# Shaping a minibinder against a DUF559 domain-containing protein

How do you cover a surface where hydrophobic side chains sit among lysines and arginines? This site on a DUF559 domain-containing protein from Bacteroidales poses that problem: burying nonpolar surface is favorable, but pulling water away from the neighboring charges is costly. All structures and binding effects here are computed predictions, not experimental results.

Target sequence: MYDYETANPDRYRLLKEFARKNRARMTPCEKALWEKLRKLSCGIKFRRQHPISNYIADFICLERKLIIEVDGKYHESPEQKAHDEIRTHDLEAYGYTILRFTNEDVTYNLQTVINNIKDYVLYK

Starting binder, 67 residues: QEFYDYMDEEDKELFDAAVEYLMEEHGFSRSEARDFLNKYGLEILILSGFEPDADLFLSAVEHVLKQ

Predicted structure:
Amino acid sequence: MYDYETANPDRYRLLKEFARKNRARMTPCEKALWEKLRKLSCGIKFRRQHPISNYIADFICLERKLIIEVDGKYHESPEQKAHDEIRTHDLEAYGYTILRFTNEDVTYNLQTVINNIKDYVLYK
Amino acid sequence: QEFYDYMDEEDKELFDAAVEYLMEEHGFSRSEARDFLNKYGLEILILSGFEPDADLFLSAVEHVLKQ
Repeated sequence: MYDYETANPDRYRLLKEFARKNRARMTPCEKALWEKLRKLSCGIKFRRQHPISNYIADFICLERKLIIEVDGKYHESPEQKAHDEIRTHDLEAYGYTILRFTNEDVTYNLQTVINNIKDYVLYK
Repeated sequence: QEFYDYMDEEDKELFDAAVEYLMEEHGFSRSEARDFLNKYGLEILILSGFEPDADLFLSAVEHVLKQ
């Protein structure tokens, strides 16, 4: 959640460093997907590691209210599943659609992932 | 002190380019563009993710112009 009060040098520096740290912690699958998303030229811009509500979205398109999440599905605990359901509900209440892909989807079927995303962005 | 004066050189380059963009694409005067970007500069940077990418910065500028 953003505080848009008057900027000062300490807040600017801290937020810039926080953003750099979040980007540095991206998984290899997130990095691979980002390289494709950043180059999409259909008049739509994706952002990475973007705050929304009390969450950070892996990727977000503000213009289409679309969030893309890359996560591993194997060995999820019941607690993780409950958190994911709450997260989805909260983001949908903001009007967002969440498309989820596994690490395997991105690793082995990246072009299919990109085509799926492009279909949503172009036709939604 | 204006927000511009606190920015590092990387972000000042993005700001300067956005001034020209606002003048050319939205009809701002130079002073109007600078006033807008100083007022909303931190919000614009947050929305752009602090990426050193002019397209993402300008997309954030457009988002702020809408609301």

The binder meets the target with its N-terminal loop, parts of its three helices, and the loop between helices 2 and 3. Each variant is made from the working design, meaning the best so far, and compared with it. Residues belong to the binder unless assigned to the target.

## The N-terminal loop and the three helices

Y6->F removes the hydroxyl from a loop tyrosine that rests against target N8 and P9. Predicted binding is essentially unchanged, so tyrosine stays. F6 still touches target P9, and elsewhere D55 gains a salt bridge to target K45. The hydroxyl appears dispensable.

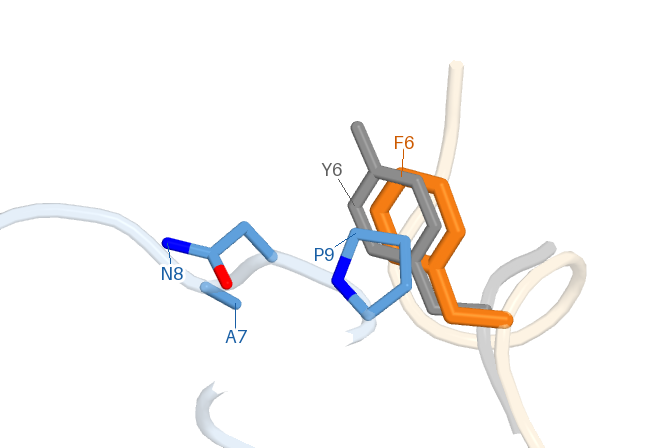
Y6->F beside target A7, N8 and P9, with the old side chain in gray, the new one in orange and target residues in blue. Dashes in these pictures mark polar contacts in a single prediction; the discussion ignores those that don't recur across predictions.

The next variant combines D11->L and L47->S. D11, in helix 1, touches and hydrogen bonds to target Y12 and forms a salt bridge with target K16; L47, in helix 2, hydrogen bonds through its backbone to target R47. The pair is predicted to weaken binding greatly and is dropped. No reliable bound arrangement emerges. Losing the aspartate's polar contacts is a plausible cause, though the serine may contribute.

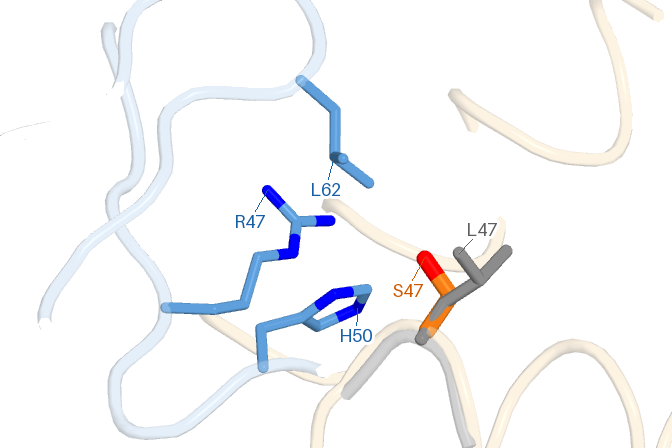
L47->S with target R47, H50 and L62.

L47->A shortens that same helix 2 residue, while H63->Y replaces a helix 3 histidine with no consistent target contact. The modelled interface improves, and both substitutions enter the working design. A47 keeps the backbone bond to target R47, Y63 lies against target L62 and E63, and the I46 backbone gains a hydrogen bond to target H50. The larger ring probably extends the interface, but neither substitution can be credited alone.

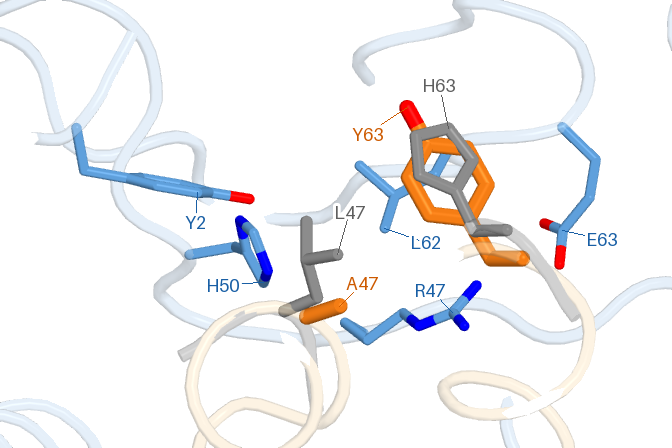
L47->A and H63->Y with target R47, H50, L62 and E63.

S31->K puts a positive charge at a helix 2 position that has no lasting contact with the target. It is expected to neither help nor hurt, and is not kept. The lysine finds no steady partner either, which likely explains the indifference.

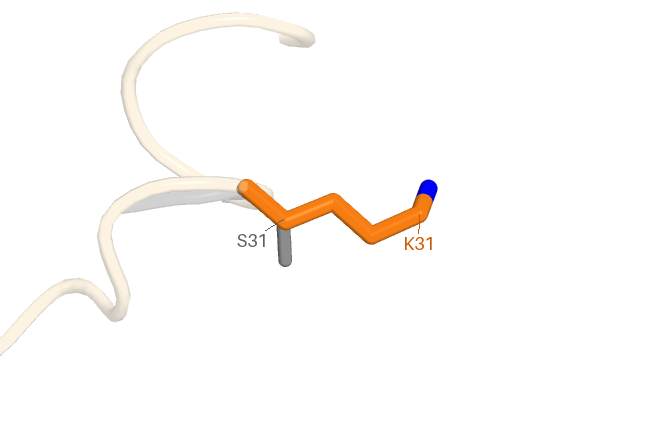
S31->K, with no target residue near enough to be drawn.

## The end of helix 2 and the following loop

E51->Q neutralizes a loop glutamate that leans on target R23 and forms a salt bridge with target R48. This variant is predicted to bind far more weakly, so E51 remains. Glutamine preserves the contact with target R23 but loses the salt bridge. Because the two side chains are nearly the same size, the comparison points to the negative charge as the important feature.

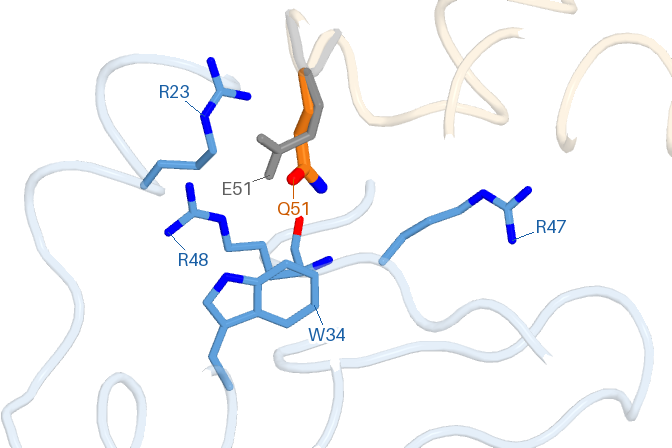
E51->Q among target R23, W34, R47 and R48.

E51->R reverses the charge facing target R23 and R48. The modelled interface deteriorates severely, and the substitution is discarded. The binder no longer has a well-defined placement, plausibly because repulsion between arginines replaces an attraction.

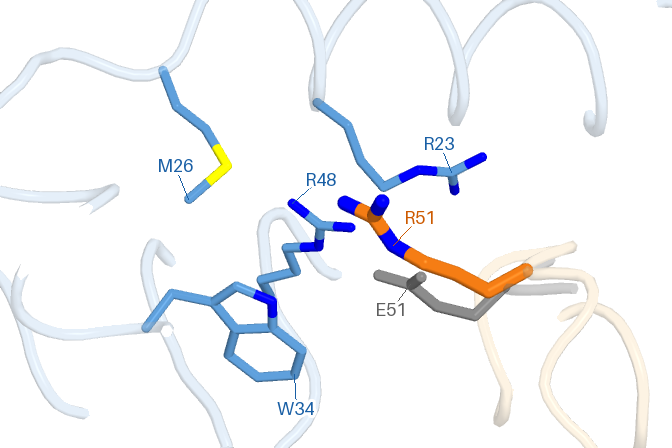
E51->R overlaid on the working design's pose, near target R23, M26, W34 and R48.

I46->V trims a helix 2 side chain that contacts target Y4 and L15. Binding is predicted to stay about level, and isoleucine is retained. Valine loses target L15 but keeps target Y4 and the backbone hydrogen bond to target H50, suggesting that the extra carbon adds little.

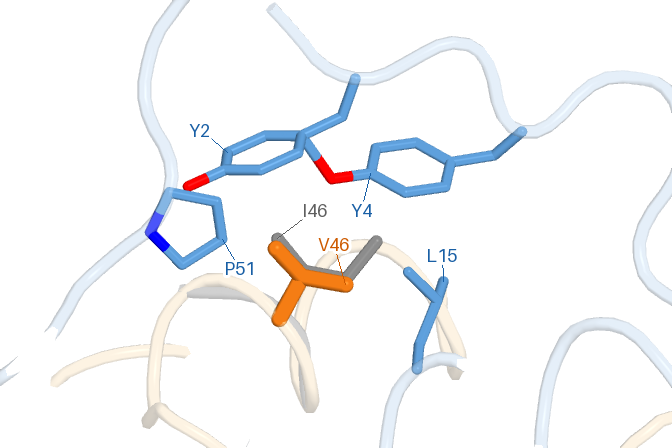
I46->V near target Y2, Y4, L15 and P51.

F50->L comes together with E51->R. The F50 ring nestles against Y12, L15, K16 and A19 on a target helix, while E51 pairs with target R48. The combination is expected to hurt badly and is set aside, with no dependable complex to inspect. The charge reversal is damaging enough alone, so this says little about leucine at position 50.

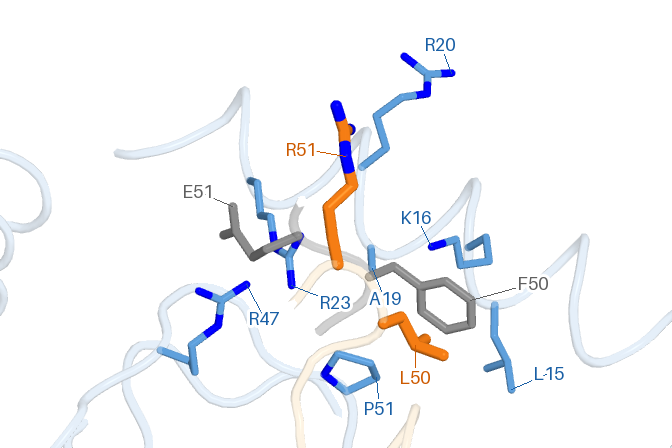
F50->L and E51->R with target L15, K16, A19 and R23.

## Around target Y12 and its neighbors

Y6->I places a branched aliphatic side chain in the N-terminal loop. In the working design, Y6 touches target A7, N8 and P9 and hydrogen bonds to the target backbone at A7 and N8. Predicted binding hardly moves, and Y6 stays. Isoleucine still covers target N8 and P9 without those hydrogen bonds, which may be worth little more than bonds to water.

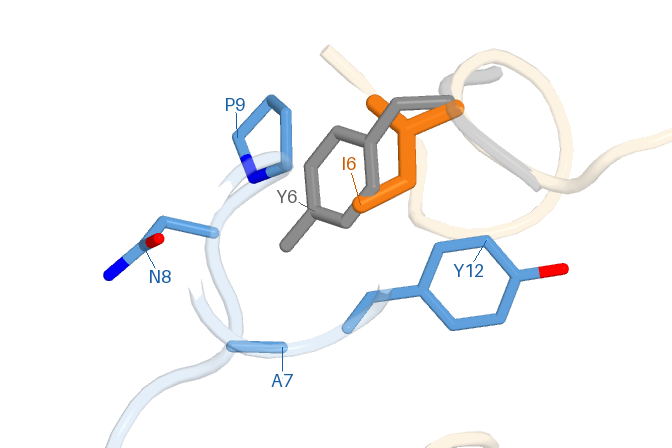
Y6->I beside target A7, N8, P9 and Y12.

D8->G removes a loop side chain that hydrogen bonds to target Y12 and pairs with target K16. The modelled interface is about as good as before, and glycine is not adopted. The backbone hydrogen bond to target Y12 survives, and M7 now settles against that ring, although E51 loses touch with target R23. Nearby E10 and D11 may supply enough negative charge for target K16.

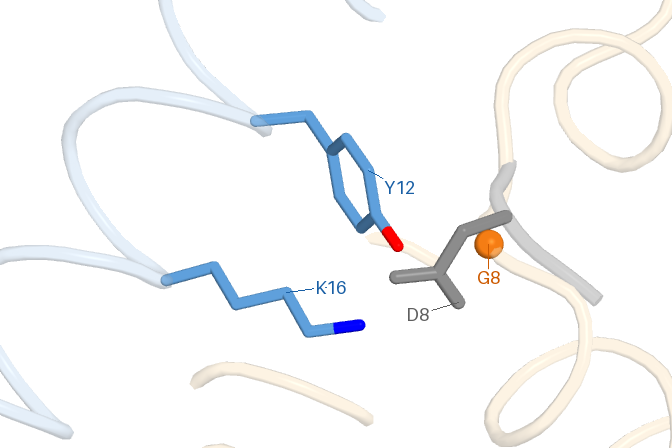
D8->G with target Y12 and K16.

M7->F and D8->W put aromatic rings side by side, replacing a methionine that only grazes target Y12 and the aspartate that engages target Y12 and K16. A large loss of binding is predicted, and neither is kept. The binder cannot be placed with confidence. Since glycine is tolerated at position 8, crowding seems likelier than lost charge, though either ring could be responsible.

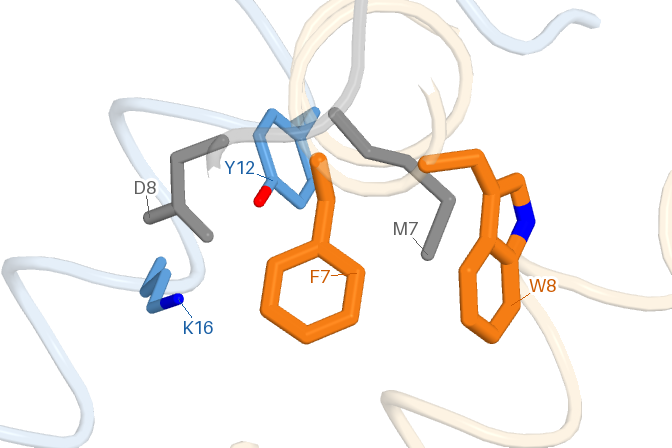
M7->F and D8->W overlaid on the working design's pose, beside target Y12 and K16.

F50->D and Y63->K exchange rings for charges: F50 sits against target Y12, L15, K16 and A19, and Y63 against target L62 and E63. Together they are predicted to weaken binding sharply, so both rings stay. No convincing docked structure results. Burying a carboxylate beside target L15 and A19 would probably be costly, but the lysine's effect cannot be separated out.

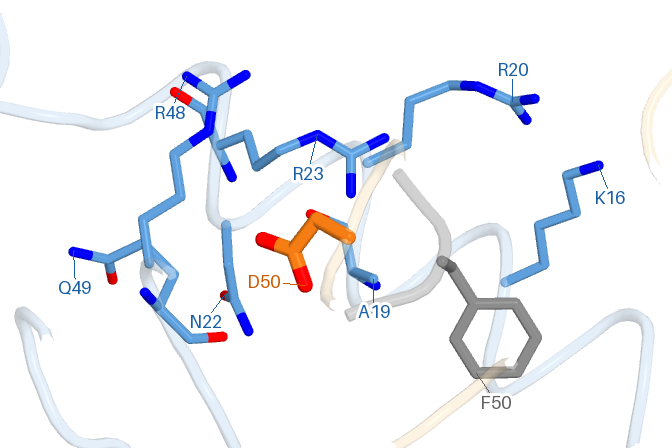
F50->D overlaid on the working design's pose, near target K16, A19, R20 and R23.

Y6->L is paired with D11->L, altering the tyrosine along target A7, N8 and P9 and the aspartate that holds target Y12 and K16. The variant is expected to bind much more weakly and is rejected. Its bound geometry is uncertain. Position 6 accepts other hydrophobic residues, and both variants containing D11->L fare poorly, so suspicion falls on losing D11.

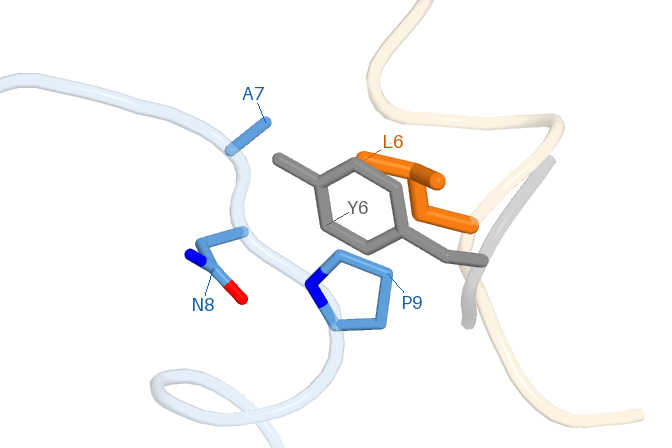
Y6->L next to target A7, N8 and P9.

F3->I and Y6->S remove the loop rings that contact target A7 and Y12, and target A7 through P9, respectively. There is no appreciable change in predicted binding, and the working design stands. I3 keeps target A7, S6 keeps target P9, and M7 gains contact with target Y12. Meanwhile D8 loses its side-chain hydrogen bond to target Y12, and L42 loses target A7. These rings appear to be secondary contacts.

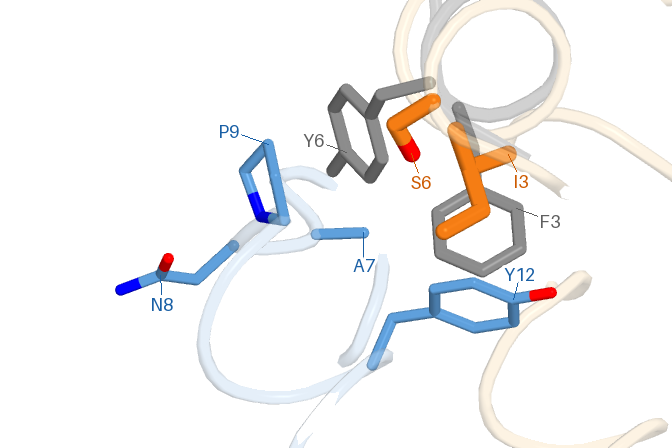
F3->I and Y6->S with target A7, N8, P9 and Y12.

M7->I swaps the flexible methionine skimming target Y12 for a branched side chain. This is predicted to strengthen binding, and I7 joins the working design. Both I7 and D8 now press against target Y12, while F3 loses target A7 and E51 loses target R23. Isoleucine has fewer conformations than methionine and may steady the loop against the ring.

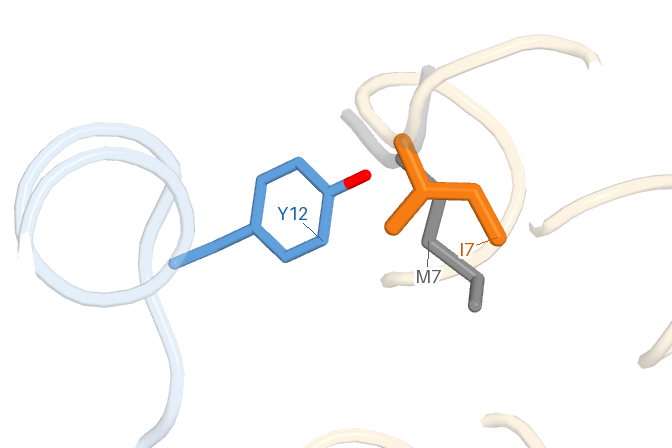
M7->I beside target Y12.

## The target-facing sides of helices 2 and 3

L42->Y enlarges a helix 2 leucine that touches target A7, R11, Y12 and L15, and F50->D replaces the ring that shares target Y12 and L15 with it. The modelled interface deteriorates drastically, and both are dropped. There is no trustworthy pose to read contacts from. Disruption of this shared hydrophobic patch would fit both F50->D variants, although the tyrosine's bulk may also matter.

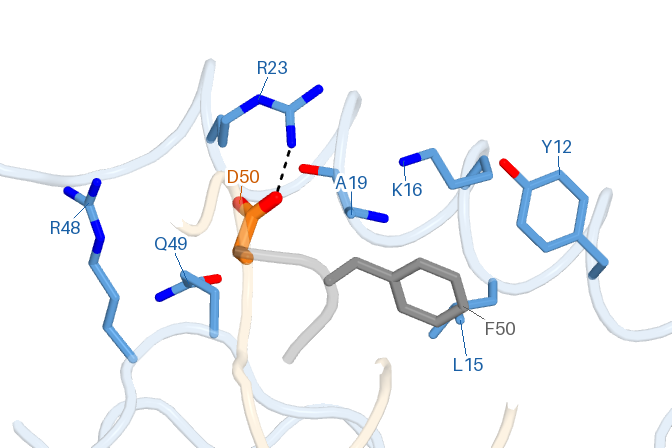
F50->D with target Y12, L15, K16, A19 and R23.

L42->E makes that same leucine position acidic, while A47->Y adds a ring where only the backbone engages target R47. The pair is expected to hurt and is not carried forward. E42 forms a salt bridge with target R11 and still touches target L15, and Y47 keeps its backbone bond while reaching target L62. However, position 42 loses target A7 and Y12, and D8 no longer nestles against target Y12. The new contacts may not repay the lost packing, though neither substitution is tested alone.

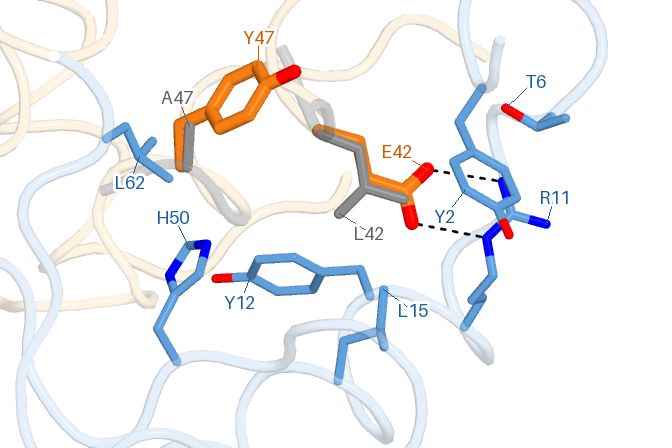
L42->E and A47->Y with target R11, Y12, L15, H50 and L62.

A60->S adds a hydroxyl to a helix 3 alanine that scarcely reaches target R47. The variant is predicted to bind far more tightly and becomes the working design. S60 hydrogen bonds to target R47, E51 gains a salt bridge to target R23, and F3 regains target A7, while the I46 backbone bond to target H50 disappears. Serine probably gives the arginine a polar partner with little added bulk, and the adjustments elsewhere may contribute.

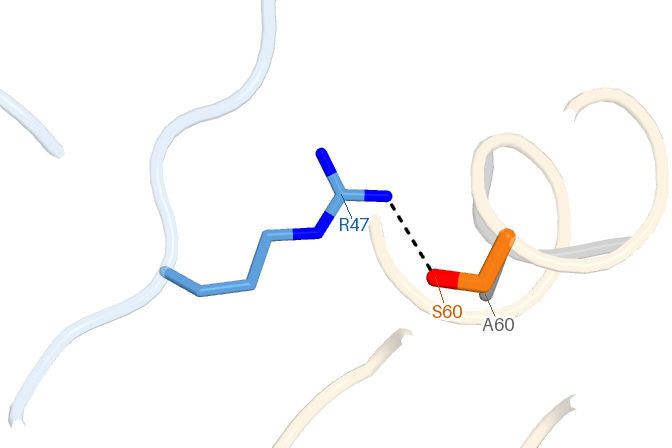
A60->S beside target R47.

## The interface as a whole

The best design carries M7->I, L47->A, A60->S and H63->Y. It is predicted to bind much more tightly than the start, with a confidently modelled interface.

Final sequence: QEFYDYIDEEDKELFDAAVEYLMEEHGFSRSEARDFLNKYGLEILIASGFEPDADLFLSSVEYVLKQ

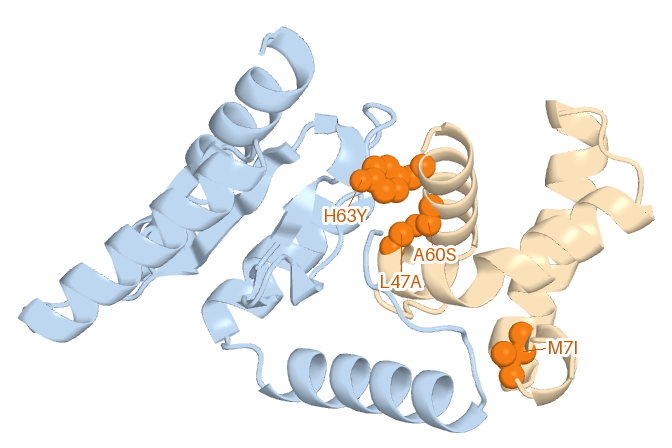
The whole final complex, with the target in pale blue, the binder in pale orange and side chains that differ from the start as orange spheres.

The predictions favor hydrophobic cover for target Y12 and L15, bordered by well-placed acids. That means a compact branched residue at binder position 7, with leucine at 42 and phenylalanine at 50, although the evidence for those last two comes from paired substitutions. The clearest charge requirement is glutamate at 51, facing target R23 and R48. Aspartate at 11, facing target Y12 and K16, probably matters too, whereas the charge at position 8 appears optional.

Along helix 3, the predictions favor a small hydrogen-bonding side chain at 60 for target R47, and tyrosine at 63 against target L62 and E63, in combination with alanine at 47. Positions 3, 6, 31 and 46 show some latitude without any predicted gain. What the models disfavor is neutralizing or reversing the charge at 51, along with combinations that put leucine at 11, acids at 42 or 50, or bulky rings at both 7 and 8.